Student: The chemical problem at this site is that greasy side chains sit among charged ones, on several strands and a loop, and a binder has to suit both. The target is the epsilon subunit of a bacterial F0F1 ATP synthase, and the binder is an antibody Fv, numbered sequentially along each chain.

Target: MKTRVLTIYEKLFEGEAKEVILPGCDGEVCVLDFHQPFLYRLRSGYVKLRTASSAMPGQERNIFIKDGVAALQDNSLDILVEG

Starting binder: VH: QVQLQQSGPGLVKPSGTLSLTCAVSGASISSGYSDSWVRQSPGRGLEWIGGIIYDGITKYSPSLKSRVTMSVDQPKNQFSLHLTSVTAADTAVYYCARLELFRSYWGQGTLVTVSS VL: DIQLTQSPSSLSVSVGDRVTITCRASQAIGLLLAWYQQKPGKAPKLLLYAAAFLASGVPSRFSGSGSGTDFTLTISSLQPEDFATYYCQHRSLDHFFGGGTKVEIK

A model of the two together, with the target as the first chain:
């Protein structure tokens, strides 16, 4: 899915991700391609992105956030963060 | 808790310079938030003037860019607005604000009148 | 540049009415939209962020929806304290406000 991790100032990540793990308020949420649309409030923790289907160790991106919101629509994931 | 306190004169002569200062308490200006100036004409809408983002980088509204500057006094934890060549159209209530993604903090507002 | 068009510019309504205010962006902005309430003589107060999330302390009668270019703010049953002006805002590096919608007593 097309994935963006954004602050008010910059794009921290923009690209295709195969798997995104979100620090949801009720626990970690795993997002894969063609996940149902959603809007989640995030807690402090790590946004974890896997960018390639057969990625080598270290291809995973981990972004610490203090606060955030994630929205998925039309297989596009926007993650708005402060952190 | 974050609080914003404005200061500056409420009367400016035409062609002069409007200058306002916002003191921030409860947080540092360097914390990566958008510390902004917003104005509102009497009976009209809100207009964003410009903001200081991280590391002293500023952005200004395209319509005001030629006449506006903002500055930071880090020791005093204050940021300031300067708007030059003012006319009656610049008469408005001016707010400083910290515009975070999930929260906002606003100063008390300052009515600035441009009058001879 | 992104322009926000609010409609209507004003509403005359009664307590208990359902109120719907719209905001249209000149290009797609995703969910980077906030809603503010402003009462006379007061600074604006954040109501909703990310199009649909309530700010702290905002009553559940307020809701938001939309993505992309078309957004709505809804007050399910207007209360006396809800007579105010409402603004949408694009929350990014460039902060642009809509023109406002005045909600006044009928």
């Amino acid at each position: 899915m097309k994935t963006r991790v954004l602050t008010i100032y910059e794009k921290l990540f923009e690209g295709e991700a195969k798997e995104v793990i979100l620090p949801g308020c009720d626990g970690e949420v795993c997002v894969l391609d063609f996940h149902q649309p959603f809007l989640y409030r995030l807690r402090s923790g790590y946004v974890k992105l896997r960018t390639a289907s057969s990625a080598m160790p270290g291809q995973e991106r981990n972004i610490f956030i203090k606060d955030g919101v994630a929205a998925l629509q039309d297989n596009s994931l926007d993650i708005l963060v402060e952190g | 808790q974050v609080q914003l306190q404005q200061s500056g004169p409420g009367l400016v002569k035409p062609s002069g310079t409007l200058s306002l200062t916002c003191a921030v308490s409860g947080a540092s200006i360097s914390s990566g938030y958008s510390d902004s100036w917003v104005r509102q004409s009497p009976g009209r809408g809100l207009e964003w003037i410009g903001g200081i983002i991280y590391d002293g980088i500023t952005k200004y509204s395209p319509s005001l860019k030629s006449r506006v500057t903002m500055s930071v006094d880090q020791p005093k934890n204050q940021f300031s607005l300067h708007l030059t060549s003012v006319t009656a159209a610049d008469t408005a209530v001016y707010y400083c604000a910290r515009l975070e993604l999930f929260r906002s903090y606003w100063g008390q507002g300052t009515l600035v009148t441009v009058s001879s | 540049d992104i322009q926000l068009t609010q409609s209507p510019s004003s509403l005359s309504v009664s307590v208990g009415d359902r109120v719907t205010i719209t905001c249209r962006a000149s290009q797609a902005i995703g969910l980077l939209l906030a809603w503010y309430q402003q009462k006379p003589g007061k600074a604006p107060k954040l109501l909703l962020y990310a199009a649909a999330f309530l700010a702290s302390g905002v009553p559940s009668r307020f809701s938001g929806s939309g993505s992309g270019t078309d957004f709505t703010l809804t007050i399910s049953s207007l209360q006396p304290e809800d007579f105010a002006t409402y603004y949408c805002q694009h929350r990014s590096l460039d902060h642009f406000f809509g023109g406002g919608t005045k909600v006044e007593i009928k």

Tutor: Bear in mind that all the structures and binding outcomes here are computed, and none is measured.

Student: Tag heavy E100G, in CDR-H3, as better, worse or a tie.

Tutor: Better, by prediction. The glutamate sits near the target's E82, like charge against like, whereas glycine only grazes target I8. Heavy F102 gains packing on target L80 and V81, though heavy L101 loses its contacts with E82. Relief of repulsion is the likely benefit. This becomes the parent, the design on which further mutations are made.

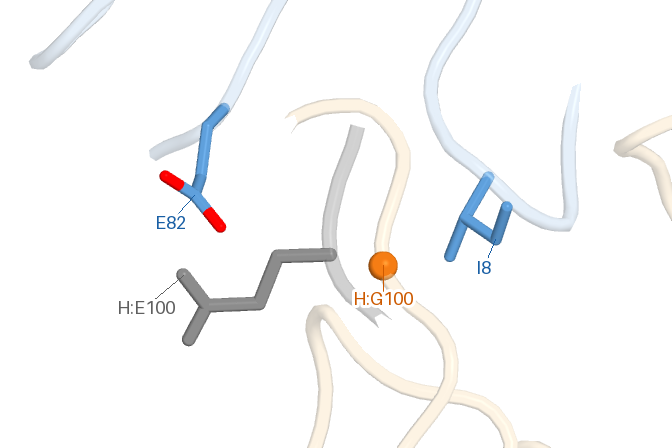
Heavy E100G near target I8 and E82, with the old side chain gray, the new one orange and target residues blue. Each close-up shows one of several predicted models, with close polar atoms joined by dashes; the text follows the consensus of the predictions, so the two can differ.

Student: Would heavy S31N, Y54W and G100D together make the binder better?

Tutor: Probably not; it looks far worse. In the parent, heavy S31 brushes target Y9 and heavy Y54 packs against it. The variant has no reliable pose, so its contacts are unknown. Aspartate may restore the repulsion with target E82, but no single mutation can be blamed.

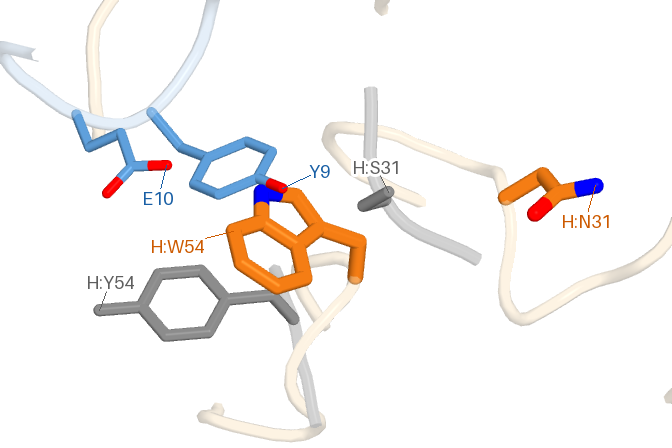
Heavy Y54W and S31N, laid onto the earlier design's pose, with target Y9 and E10.

Student: Will the target be bound less tightly after heavy S31K, heavy G100W and light L31K?

Tutor: Yes, far less tightly, by prediction, and again the pose is uncertain. Tryptophan may crowd the space glycine leaves beside target I8, and lysine may suit target A71 less well than light L31 does. Both are guesses, since the mutations arrive together.

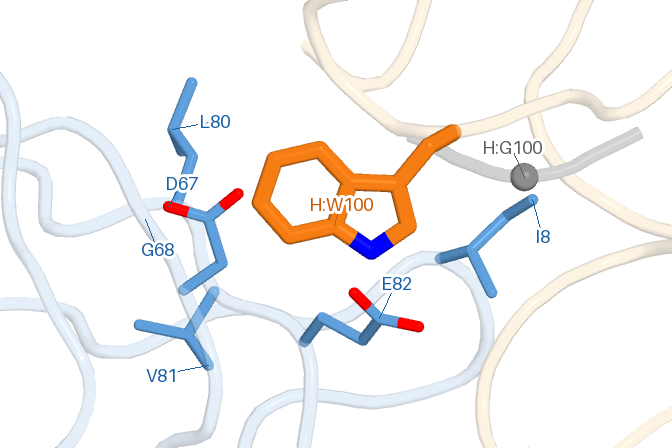
Heavy G100W with target I8, D67, G68, L80, V81 and E82.

Student: Suppose heavy S31V were introduced alone. What would happen to binding?

Tutor: Probably little change at all. Serine only skims target Y9, and valine makes no lasting contact, so this position seems peripheral. The parent stays.

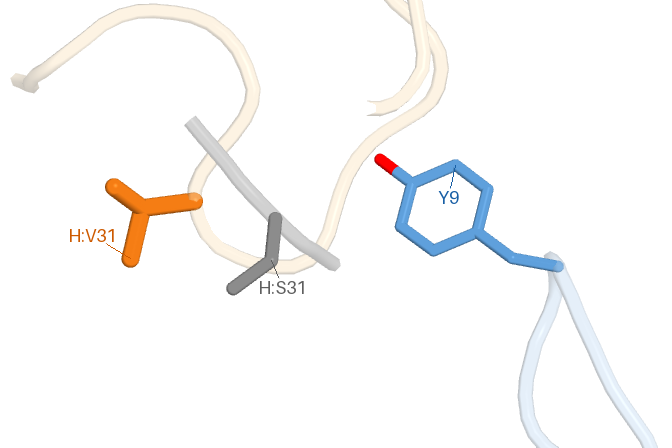
Heavy S31V with target Y9.

Student: Give me a call on light L32Q, in CDR-L1: keep, cut or indifferent?

Tutor: Keep; predicted binding improves. Leucine packs against target L6 and L80, while glutamine only lightly touches those and T7. Less hydrophobic contact would normally be a cost, so the contacts don't explain the gain. This is the new parent.

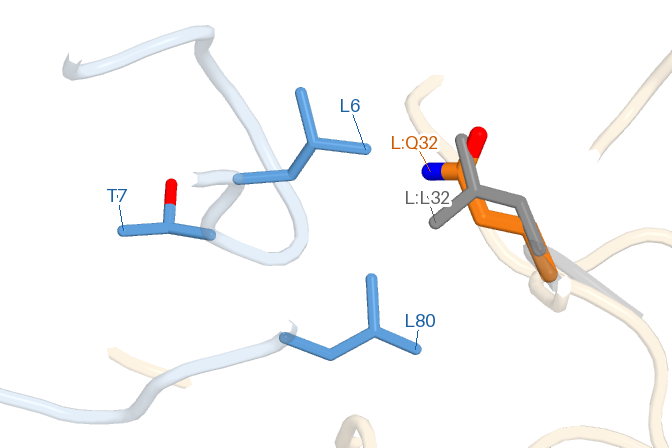
Light L32Q with target L6, T7 and L80.

Student: How would you tag heavy Y54K, heavy L101R and light F53V together?

Tutor: Worse, in the prediction. Heavy K54 still lies against target Y9 and adds a salt bridge to E10. Heavy R101 keeps the leucine's contacts with target I8 and L80, adds V81, and hydrogen-bonds to the T7 backbone. But where light F53 covers target L39, Y40, R41 and V69, valine reaches only V69. Losing that ring's coverage or putting a charge among greasy residues could outweigh the new polar bonds.

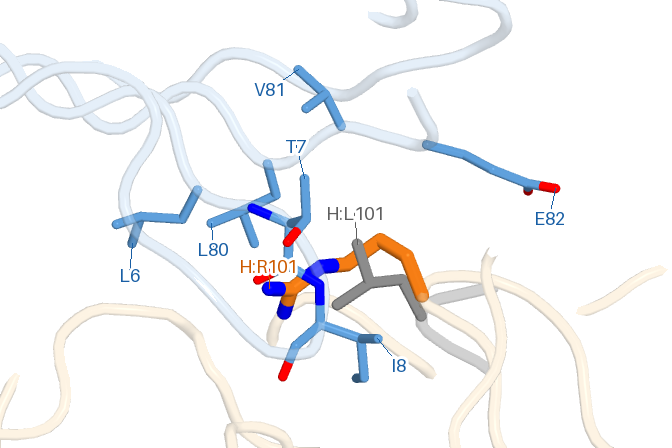
Heavy L101R with target L6, T7, I8, L80, V81 and E82.

Student: Would heavy F102L, in CDR-H3, improve the binder?

Tutor: Probably not; it looks unchanged. Leucine keeps the packing on target D67, G68, V69 and E82, gives up L80, and forms a backbone hydrogen bond to E82. An aromatic ring appears unnecessary here, but the parent stays.

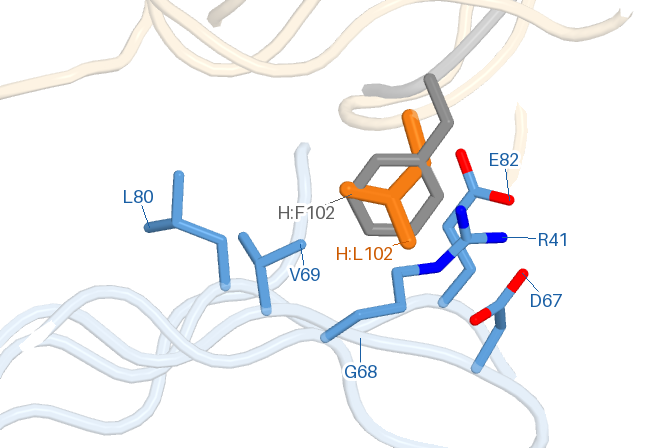
Heavy F102L with target R41, D67, G68, V69, L80 and E82.

Student: Will the hold on the target loosen after heavy L99F, in the same loop?

Tutor: No, it is modelled as about equally tight. Either side chain makes only glancing contact with target I8, so the extra bulk apparently finds nothing to grip.

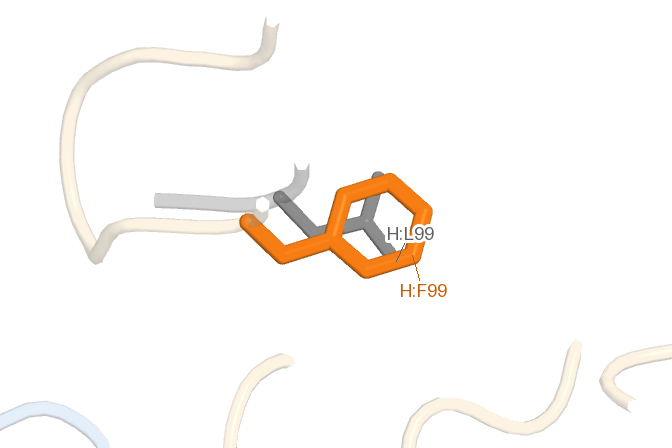
Heavy L99F, with no target residue close enough to be drawn.

Student: Suppose we introduce light L31W, in CDR-L1. What happens?

Tutor: Binding is expected to stay much the same. Leucine rests on target A71 and L80, and tryptophan on A71 and D78. That looks like an even exchange, and the parent is unchanged.

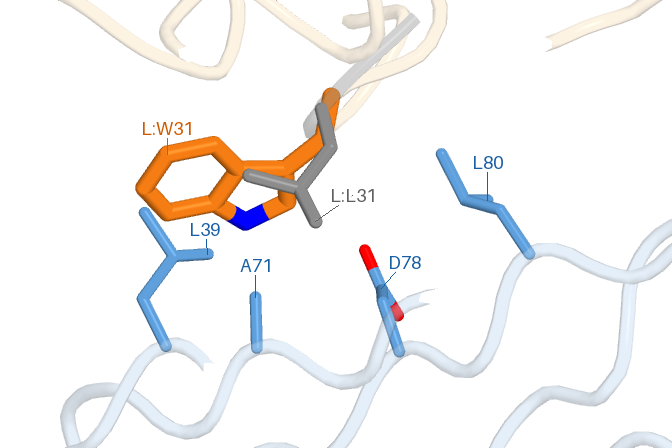
Light L31W with target L39, A71, D78 and L80.

Student: What is your call on heavy I53L, in CDR-H2?

Tutor: Indifferent; predicted binding is flat. Both isomers pack against target Y9. With leucine there is also a backbone hydrogen bond to Y9, which brings no evident gain.

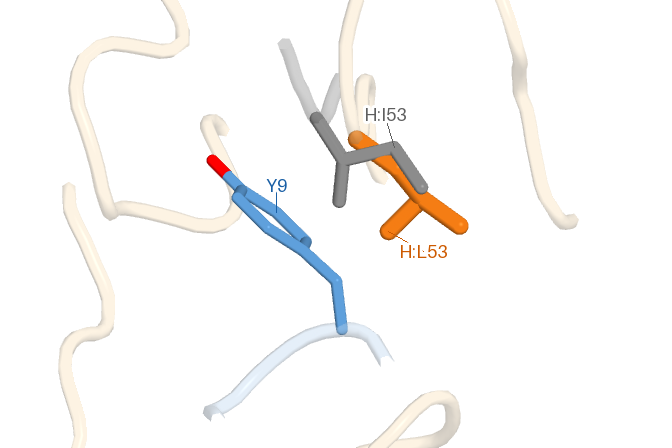
Heavy I53L with target Y9.

Student: Better, worse or a tie for light L93H, in CDR-L3?

Tutor: A predicted tie. Histidine lies against target Y9 as leucine does, while heavy Y33 loses its backbone hydrogen bond to Y9. The position seems to accept a more polar partner for that ring. The parent stands.

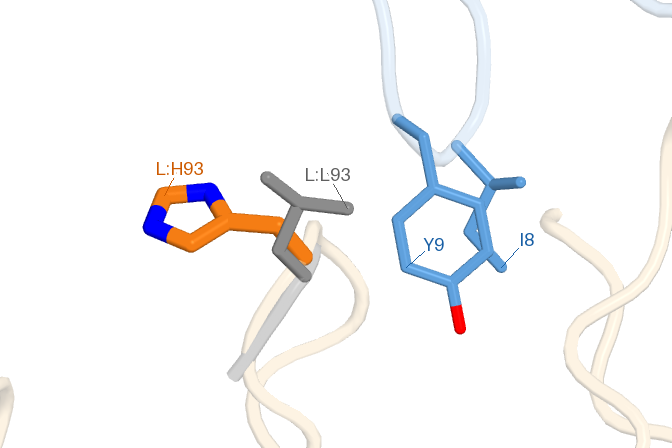
Light L93H with target I8 and Y9.

Student: Would combining heavy I53L, heavy F102L and light L31W make the binder better?

Tutor: Probably, yes, although each alone ties with this same parent. Heavy L53 again adds its backbone bond to target Y9, and heavy L102 again lets go of target L80. Light W31 now spans target L39, A71, D78 and L80, so it may cover what the phenylalanine gives up. Hydrogen bonds also appear from heavy Y33 to target E82 and from light S67 to target Q73. The credit belongs to the combination, which becomes the parent.

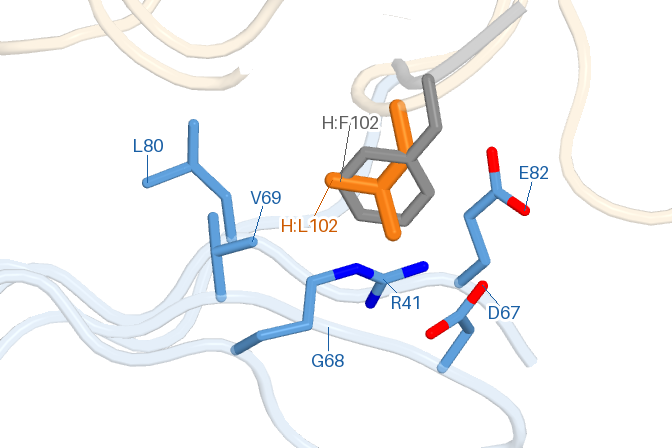
Heavy F102L with target R41, D67, G68, V69, L80 and E82.

Student: Will the target be held less tightly after light Y49L, in the framework?

Tutor: Yes, the predicted loss is large. Tyrosine hydrogen-bonds to target R41, whereas leucine has no hydroxyl and scarcely reaches R41 or V69. Light A50 gains packing on V69, evidently without compensating. With only one mutation involved, this is good evidence that the tyrosine matters, probably through that bond. The parent keeps it.

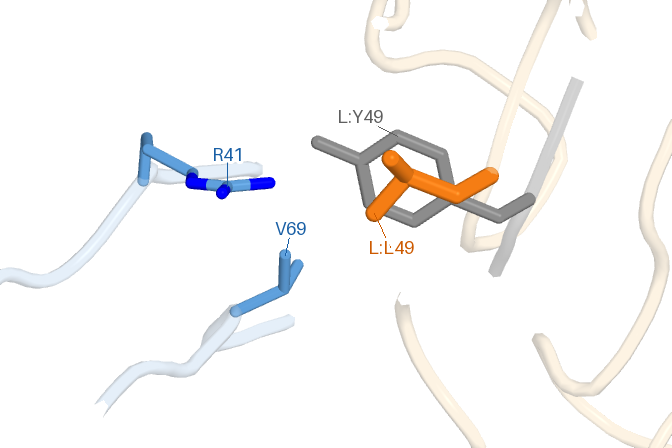
Light Y49L with target R41 and V69.

Student: Suppose heavy G32A, L99S and L101R were introduced together. What then?

Tutor: Binding would probably weaken greatly. In the parent, heavy G32 grazes target I8 and Y9, heavy L99 grazes I8, and heavy L101 nestles against L6, T7, I8 and L80. The variant yields no dependable pose. Arginine at heavy 101 is shared with an earlier losing variant, which suggests a poor match to this greasy patch, but it is not tested alone.

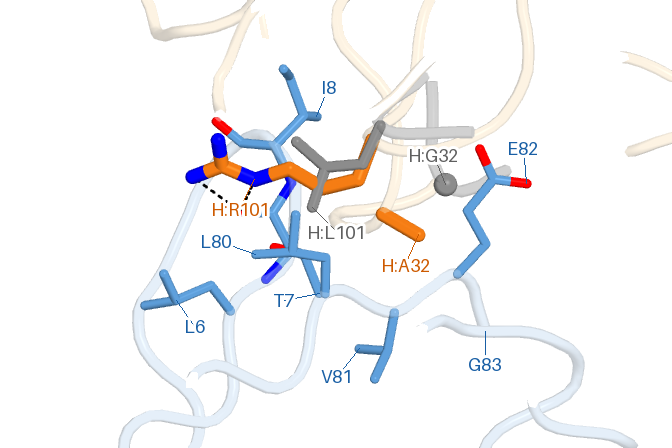
Heavy L101R and G32A with target L6, T7, I8, L80, V81, E82 and G83.

Student: Keep, cut or indifferent on heavy Y54P, in CDR-H2?

Tutor: Keep; modelled binding improves. Proline packs on target Y9 as tyrosine does, while heavy Y33 and L53 lose their backbone bonds to Y9 and light Q32 loses packing on target L6. Proline may stiffen the loop favorably, but the contacts alone don't account for the gain.

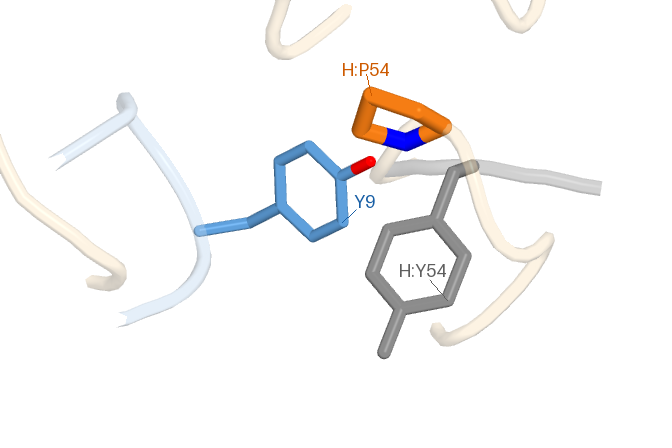
Heavy Y54P with target Y9.

Student: Which design comes out best overall?

Tutor: That one, carrying heavy I53L, Y54P, E100G and F102L with light L31W and L32Q. It is predicted to bind far better than the start, and its modelled interface is confident.

Final binder: VH: QVQLQQSGPGLVKPSGTLSLTCAVSGASISSGYSDSWVRQSPGRGLEWIGGILPDGITKYSPSLKSRVTMSVDQPKNQFSLHLTSVTAADTAVYYCARLGLLRSYWGQGTLVTVSS VL: DIQLTQSPSSLSVSVGDRVTITCRASQAIGWQLAWYQQKPGKAPKLLLYAAAFLASGVPSRFSGSGSGTDFTLTISSLQPEDFATYYCQHRSLDHFFGGGTKVEIK

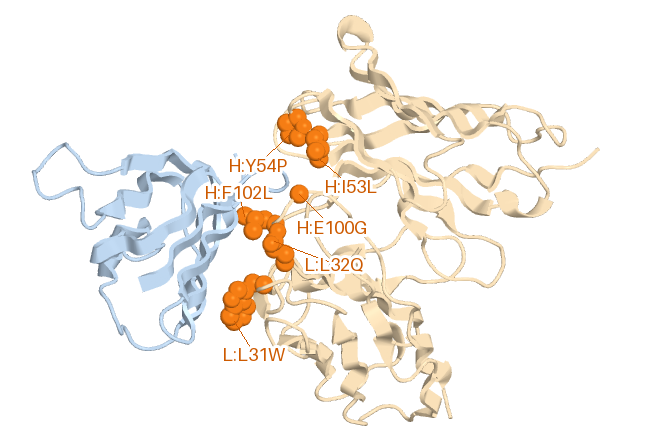
The whole final complex, with the target pale blue, the binder pale orange and side chains that differ from the start as orange spheres.

Student: So what does this target want from a binder?

Tutor: The predictions favor a hydrophobic center with well-matched polar partners around it. In CDR-H3, leucine at heavy 101 covers target L6, T7, I8 and L80, leucine at 102 lies over D67 to V69, and R103 forms salt bridges with D67 and E82. Target Y9 is met by compact nonpolar residues at heavy 53 and 54, and by light L93.

On the light chain, they favor Y49 bonding to target R41, glutamine at 32, and broad rings at 53 and 31 over the L39, V69 and A71 surface, the tryptophan helping only in combination.

They favor glycine at heavy 100, and argue against an acid there beside target E82 or replacing light Y49 with leucine. Less certainly, since the mutations come in groups, they discourage bulk at heavy 100, charge at heavy 101 and a smaller side chain at light 53.